A site built from exposed strands poses a double chemical problem: backbone groups need hydrogen-bond partners, while the side chains between them mix hydrocarbon with charge. A nanobody was designed against such a site on an Asp23/Gls24 family envelope stress response protein. No binding measurement enters this account; every structure and outcome is a prediction.

Target sequence: MNKGLINNNFGQVRISGEVIAMYAGLQAVECFGIVGMAAINMRDGLVRLLKRDSLSKGISVNIIDNKVSIDFHVIVSYGVSIMAVSDNLMTSVKYKVEKFSGMQVDKINVFVEGVRVID

Starting nanobody: EVQLQASGGGLVQAGGSLRLSCAASGRTISNLNMAWFRQAPGKEREFVTAIWANLNKKSYTDSVKGRFTISRDNAKNTVYLEMNSLKPEDTAVYYCATKDLDGDYVSLRSSGYDYWGQGTQVTVSS

The two are predicted to dock like this:
Amino acid sequence: MNKGLINNNFGQVRISGEVIAMYAGLQAVECFGIVGMAAINMRDGLVRLLKRDSLSKGISVNIIDNKVSIDFHVIVSYGVSIMAVSDNLMTSVKYKVEKFSGMQVDKINVFVEGVRVID
Amino acid sequence: EVQLQASGGGLVQAGGSLRLSCAASGRTISNLNMAWFRQAPGKEREFVTAIWANLNKKSYTDSVKGRFTISRDNAKNTVYLEMNSLKPEDTAVYYCATKDLDGDYVSLRSSGYDYWGQGTQVTVSS
Repeated sequence: MNKGLINNNFGQVRISGEVIAMYAGLQAVECFGIVGMAAINMRDGLVRLLKRDSLSKGISVNIIDNKVSIDFHVIVSYGVSIMAVSDNLMTSVKYKVEKFSGMQVDKINVFVEGVRVID
Repeated sequence: EVQLQASGGGLVQAGGSLRLSCAASGRTISNLNMAWFRQAPGKEREFVTAIWANLNKKSYTDSVKGRFTISRDNAKNTVYLEMNSLKPEDTAVYYCATKDLDGDYVSLRSSGYDYWGQGTQVTVSS
């Protein structure tokens, strides 16, 4: 349920939601206006900027019947259009994740957690 | 600790203007990021605007850009929200909020703030 299954002539490739989340996070932080991923801490609501090796902690991936849904929790830079940044993130990540995984991306949601001044 | 008092709400016709005040005591606000949130009946508290400490930079939710202006008067230890061209959709209880030591970061979520003023009701009639 939270993995992709791709068959070929030699057998089966299993792709975990965690692999998709990490890959999606690596692509997302290269997008203009994205400062980084925000930690999802449901217990105390603390939001902090995630390090590059922990990006998946700010990303929720659900895979059902090889169809991928991705929720991003991001921090954006001051002065950007949140809508433009979000649209670009959705478009870029959809393309890259589909190419990477061979699975269709059905839905991307972007949760903008905060704004940070970058100099 | 800081104590916040929001005031200036009232009833206005669509297209009208109001100025909200958020007076702070117990601590100066010159080095604090300050934010306004609003809550309409049956909805979650939503981000409206914020002003960063020391840089005088400002952020606005899209629905209020060009109509609302946040400002700070450090001498009066007060933050203002100037609301122009008001619409019925702006009807809500407005809250001001802040957090200790958050420098260059402003949260768009209410859970990111530790100190809250009592709300002031803004009602915009059509």

Numbering is sequential along each chain, without antibody conventions. In the starting model, CDR3 residues D104, V106 and L108 paired backbone to backbone with target V117, V115 and E113, while CDR2 lay against target Y78. A script chose the mutations, and each candidate was compared with the incumbent, the best design so far.

## Candidate 1

Four mutations fell in CDR3: Y105->N, L108->Y, R109->I and S111->G. Y105 had rested on target I75, G114 and R116, and L108 on target V112 through V115; R109 had formed a salt bridge with target E113, and S111 had grazed target G45. Predicted affinity was far lower. No reliable pose emerged, although disturbing two packed side chains and a charge pair was a plausible cause.

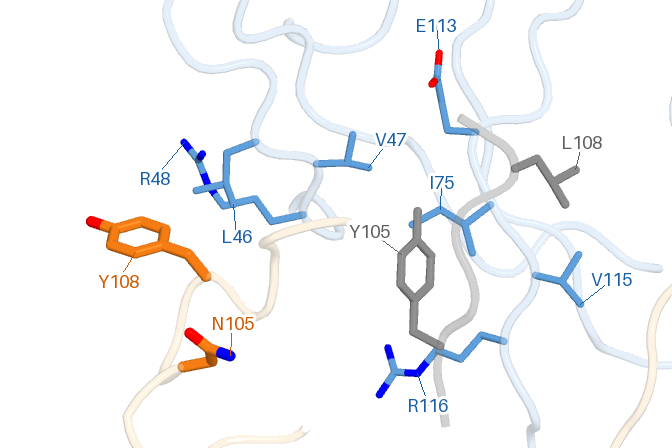
L108->Y and Y105->N overlaid on the earlier pose near target I75, E113 and V115, with old side chains gray, new ones orange and target residues blue. Only one of the repeated predictions is pictured each time, with dashes for its possible hydrogen bonds; the discussion ignores those that don't recur across predictions.

## Candidate 2

S59->L and S107->K changed residues in light contact, while D104->N and R109->N replaced the salt-bridge partners of target R116 and E113. Computed binding went down sharply. L59 reached target V115 and K107 met target V47, but both bridges vanished and contact with target G114 loosened. Those losses together probably outweighed the new packing.

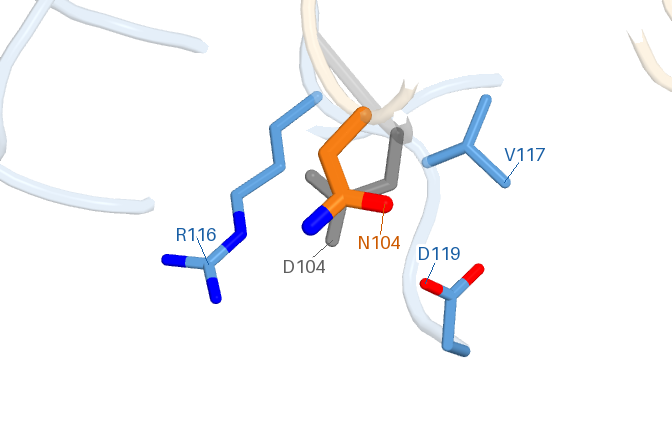
D104->N beside target R116, V117 and D119.

## Candidate 3

K58->R, D104->Y and V106->H altered residues hydrogen-bonded through their backbones to target Y78, V117 and V115; Y105->F removed a hydroxyl bonded to the backbone of target E113. The candidate was far inferior by the score. Its placement was uncertain, so crowding of the paired strands remained a conjecture.

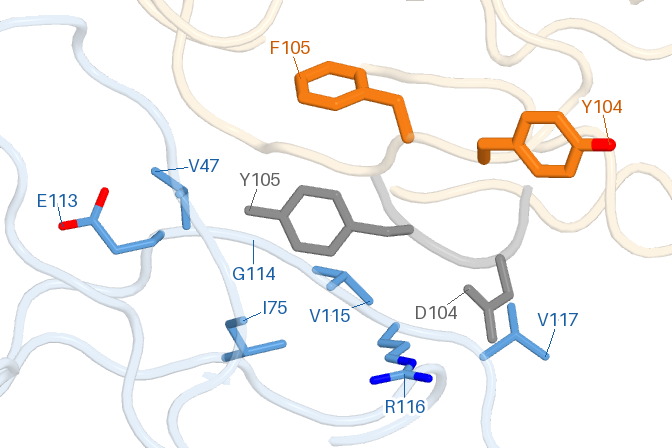
D104->Y and Y105->F overlaid on the earlier pose near target I75, E113 and R116.

## Candidate 4

L55->R and L101->I, at positions without steady contact, accompanied D104->N and V106->A in the segment paired with target V117 and V115. Predicted affinity was higher, and this candidate became the incumbent. R55 formed a salt bridge with target D119, and I101 brushed target L46. Both backbone bonds survived, with N104 now against target I118 and A106 against target V117. The bridge to target R116 was evidently dispensable here, though no single mutation could be credited.

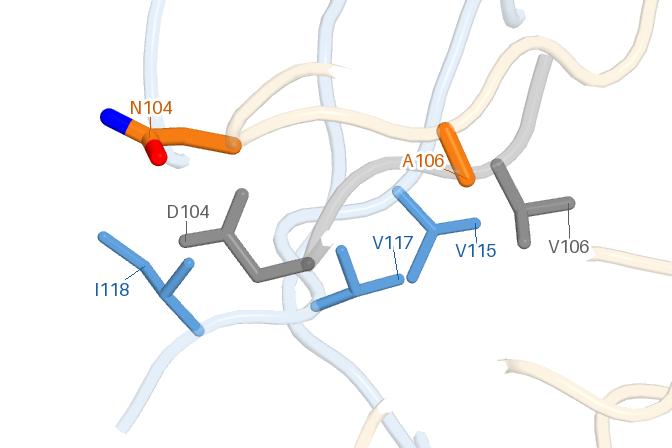
D104->N and V106->A by target V115, V117 and I118, with the old binder overlaid on the new pose.

## Candidate 5

W52->G removed a CDR2 ring that lay on target Y78 and V117, and S59->F added one where serine had skimmed target Y78 and V115. Computed binding went up, and both mutations were kept. F59 settled among target V76, Y78, V80, I82 and V115, while binder D62 gained contact with target I82. Covering this hydrophobic patch probably drove the gain, with glycine perhaps making room.

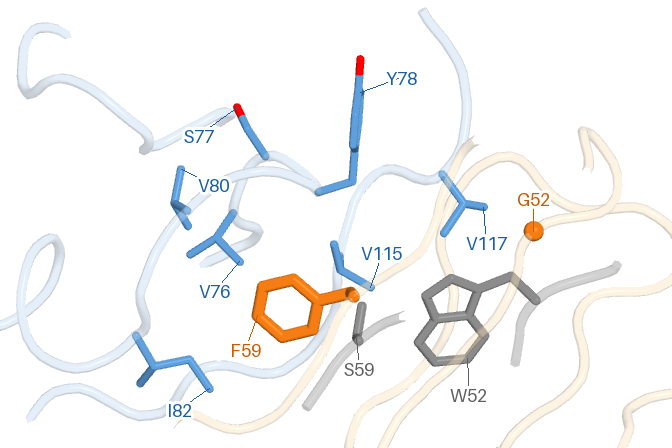
S59->F and W52->G with target V76, Y78, V80, I82, V115 and V117.

## Candidate 6

N33->S changed a CDR1 residue at the fringe of target V117, and Y105->Q replaced a ring seated on target V47, L49, I75 and R116. By the score, the result was much inferior. The complex could not be modelled confidently, but a polar amide seemed poor cover for that largely aliphatic surface.

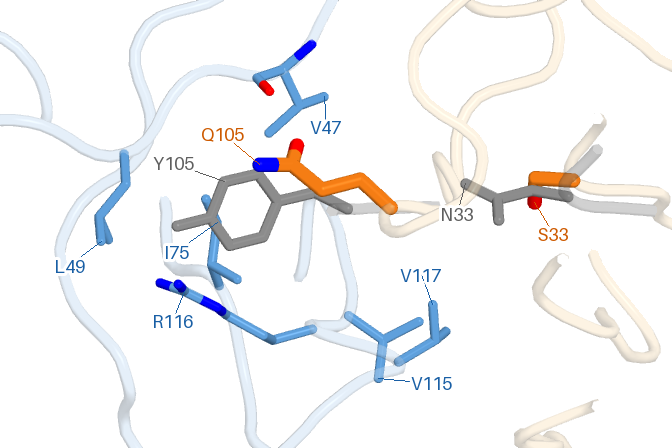
Y105->Q and N33->S with target V47, L49, I75 and V117.

## Candidate 7

Y105->Q recurred at the same surface, with N54->H, S111->Y and G112->D. N54 had lightly touched target V117, and S111 and G112 target G45. Predicted affinity was much lower, with no dependable pose. The mutation shared with candidate 6 cast suspicion on glutamine without isolating it.

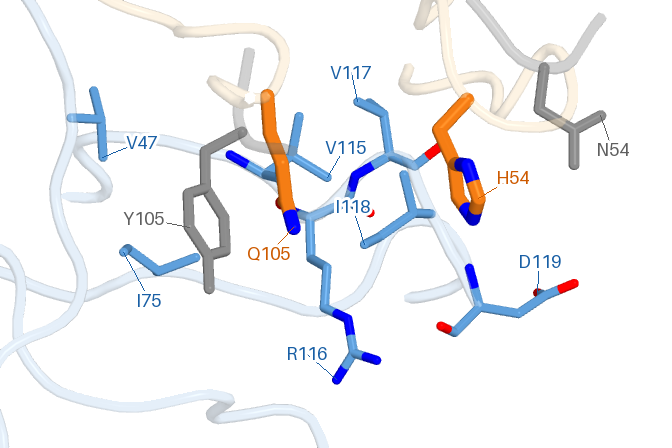
Y105->Q and N54->H overlaid on the earlier pose near target V47, I75 and V117.

## Candidate 8

G52->W restored tryptophan where glycine had grazed target V117, and A106->I enlarged the backbone partner of target V115. Computed binding went far down. W52 lay on target V117 and I106 kept the backbone bond, but binder F59 lost target V76, Y78 and V80. The added bulk apparently kept the phenyl ring from seating.

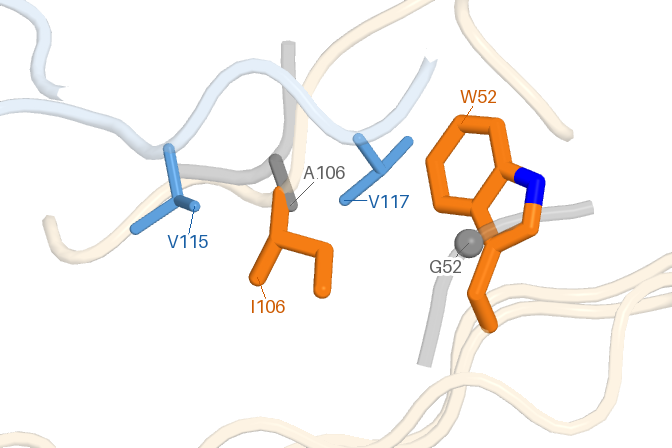
A106->I and G52->W beside target V115 and V117.

## Candidate 9

Y105->I put a branched aliphatic group where tyrosine had covered target V47, L49, I75 and R116. With it came N56->D, at a position lacking steady contact, and S111->E, at the edge of target G45. The candidate was superior by the score and became the incumbent. I105 fitted against target V47, I75, G114 and R116, and binder R109 gained target I40. D56 stayed free and E111 peripheral, so isoleucine's fit was the likeliest explanation, though the added negative charge may have contributed.

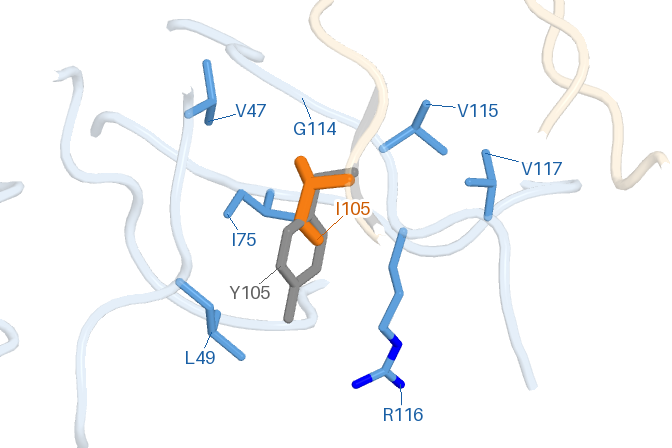
Y105->I among target V47, L49, I75, G114 and R116.

## Candidate 10

F59->M and I105->G changed the residues on the target's V76 and I75 patches. N104->H altered the neighbour of target I118, and S107->R a serine skimming target V47, E113 and G114. Predicted affinity was far lower. No trustworthy contacts were available, but losing a ring and a whole side chain presumably uncovered hydrophobic surface.

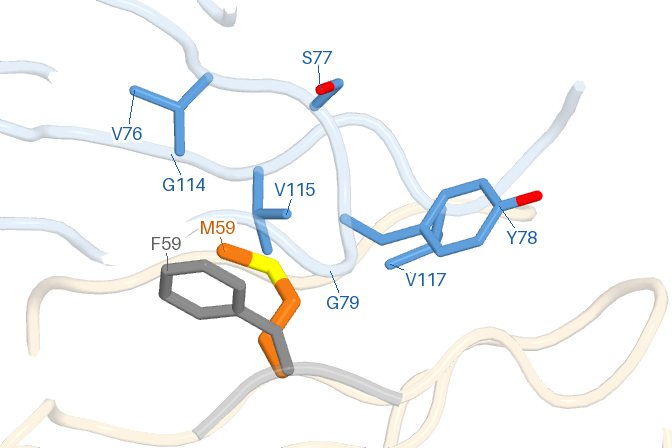
F59->M overlaid on the earlier pose near target V76, Y78 and V115.

## Candidate 11

N104->S, I105->L and S107->A were conservative mutations of residues facing target I118, I75 and, loosely, V47. Computed binding went down steeply, and the pose was unresolved. Isoleucine's branching may have mattered, but the contacts offered no explanation.

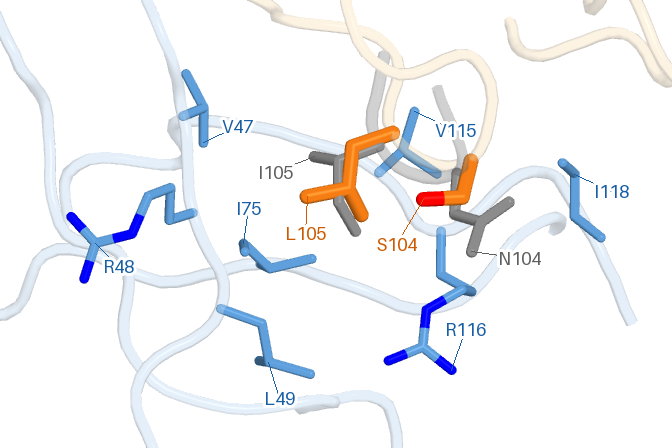
I105->L and N104->S with target V47, I75, R116 and I118.

## Candidate 12

K57->E, K99->V and R109->Y replaced three cationic residues. K57 and R109 had formed salt bridges with target D119 and E113, and K99 had bonded to the backbone of target D44. This candidate proved far inferior by the score and could not be placed reliably. Lost charge pairing was a likely cause, perhaps worsened by repulsion between binder E57 and target D119.

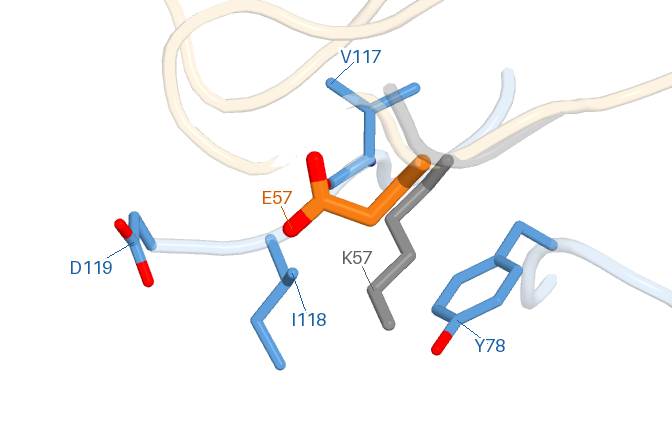
K57->E beside target Y78, V117 and D119.

## Candidate 13

F59->Y added a hydroxyl to the ring lying among target V76, V80 and I82, while K99->A shortened the lysine that touched target D44 and L46. Predicted affinity was much lower. Without a credible pose, the possible cost of burying a hydroxyl could not be separated from that of losing the lysine.

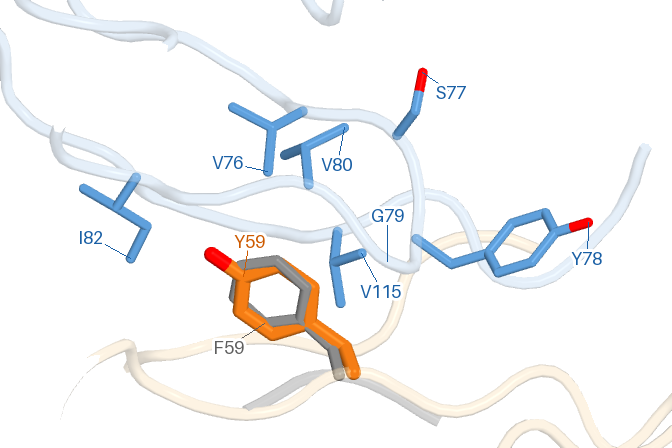
F59->Y among target V76, Y78, V80 and I82.

## Candidate 14

I105->F enlarged the residue on target V47, I75, G114 and R116, and A106->V restored valine opposite target V115. Computed binding went down by a wide margin. V106 kept its backbone bond and touched target V117, but F105 held only target I75 and R116. The flat ring seemed to fit less well than isoleucine, although valine's extra bulk may have shared the blame.

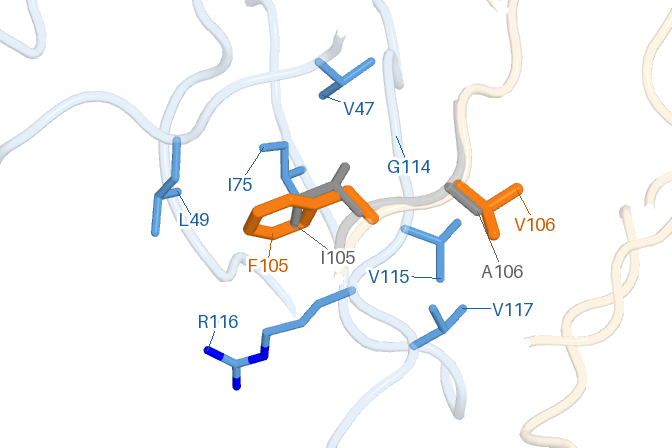
I105->F and A106->V with target V47, I75, V115 and R116.

## Candidate 15

I105->E and S107->R placed charges at positions touching target V47, the first closely and the second faintly; R109->T removed the partner of target I40 and E113. The design was greatly inferior by the score. Its pose was indeterminate, but a carboxylate against hydrocarbon and a broken salt bridge were both plausible penalties.

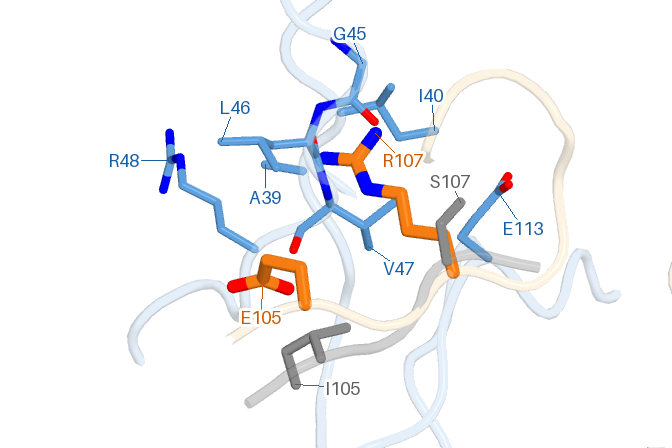
I105->E and S107->R overlaid on the earlier pose near target I40, V47 and E113.

## Candidate 16

F59->G deleted the ring on the target's V76 patch, and L108->H replaced the leucine along target V112 through V115. S107->T and E111->K changed marginal contacts with target V47 and D44. Predicted affinity was far lower, and no firm arrangement was found. Stripping two hydrophobic contacts probably accounted for much of the drop.

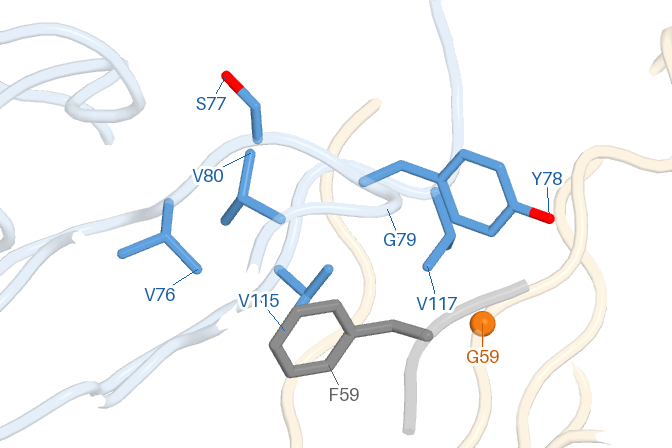
F59->G overlaid on the earlier pose near target V76, Y78, V80 and V115.

## What the predictions favored

Candidate 9 was the best overall, with far higher predicted affinity than the start. It carried W52->G, L55->R, N56->D, S59->F, L101->I, D104->N, Y105->I, V106->A and S111->E.

Final nanobody: EVQLQASGGGLVQAGGSLRLSCAASGRTISNLNMAWFRQAPGKEREFVTAIGANRDKKFYTDSVKGRFTISRDNAKNTVYLEMNSLKPEDTAVYYCATKDIDGNIASLRSEGYDYWGQGTQVTVSS

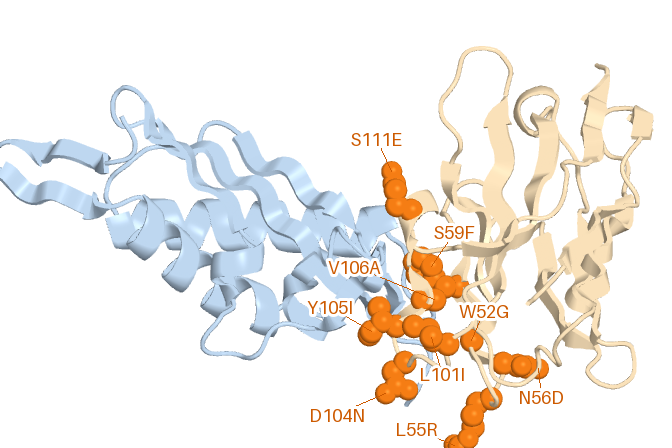
The final complex, with the target pale blue, the binder pale orange and side chains that differ from the start as orange spheres.

The predictions favored backbone pairing of binder positions 104, 106 and 108 with target V117, V115 and E113, flanked by fitted hydrophobic groups. These were phenylalanine at 59 on the target's V76 patch, isoleucine at 105 against target V47 and I75, and leucine at 108 beside target V112. Small residues at binder positions 52 and 106 appeared to accommodate that packing, and neutral asparagine sufficed at 104.

Around this core, binder K57 and R109 paired with target D119 and E113, and binder K99 bonded to the backbone of target D44. Framework residues D62 and K65, never varied, added hydrogen bonds along target V80 through M83.

The predictions disfavored polar side chains or glycine at binder position 105, added bulk at 52 and 106 once F59 was present, and removal of the cationic contacts. Even close substitutes at 59 and 105 appeared in much poorer candidates. Because mutations always came in groups, these preferences remained inferences, but they pointed to a site that required the proper shape as well as hydrophobicity.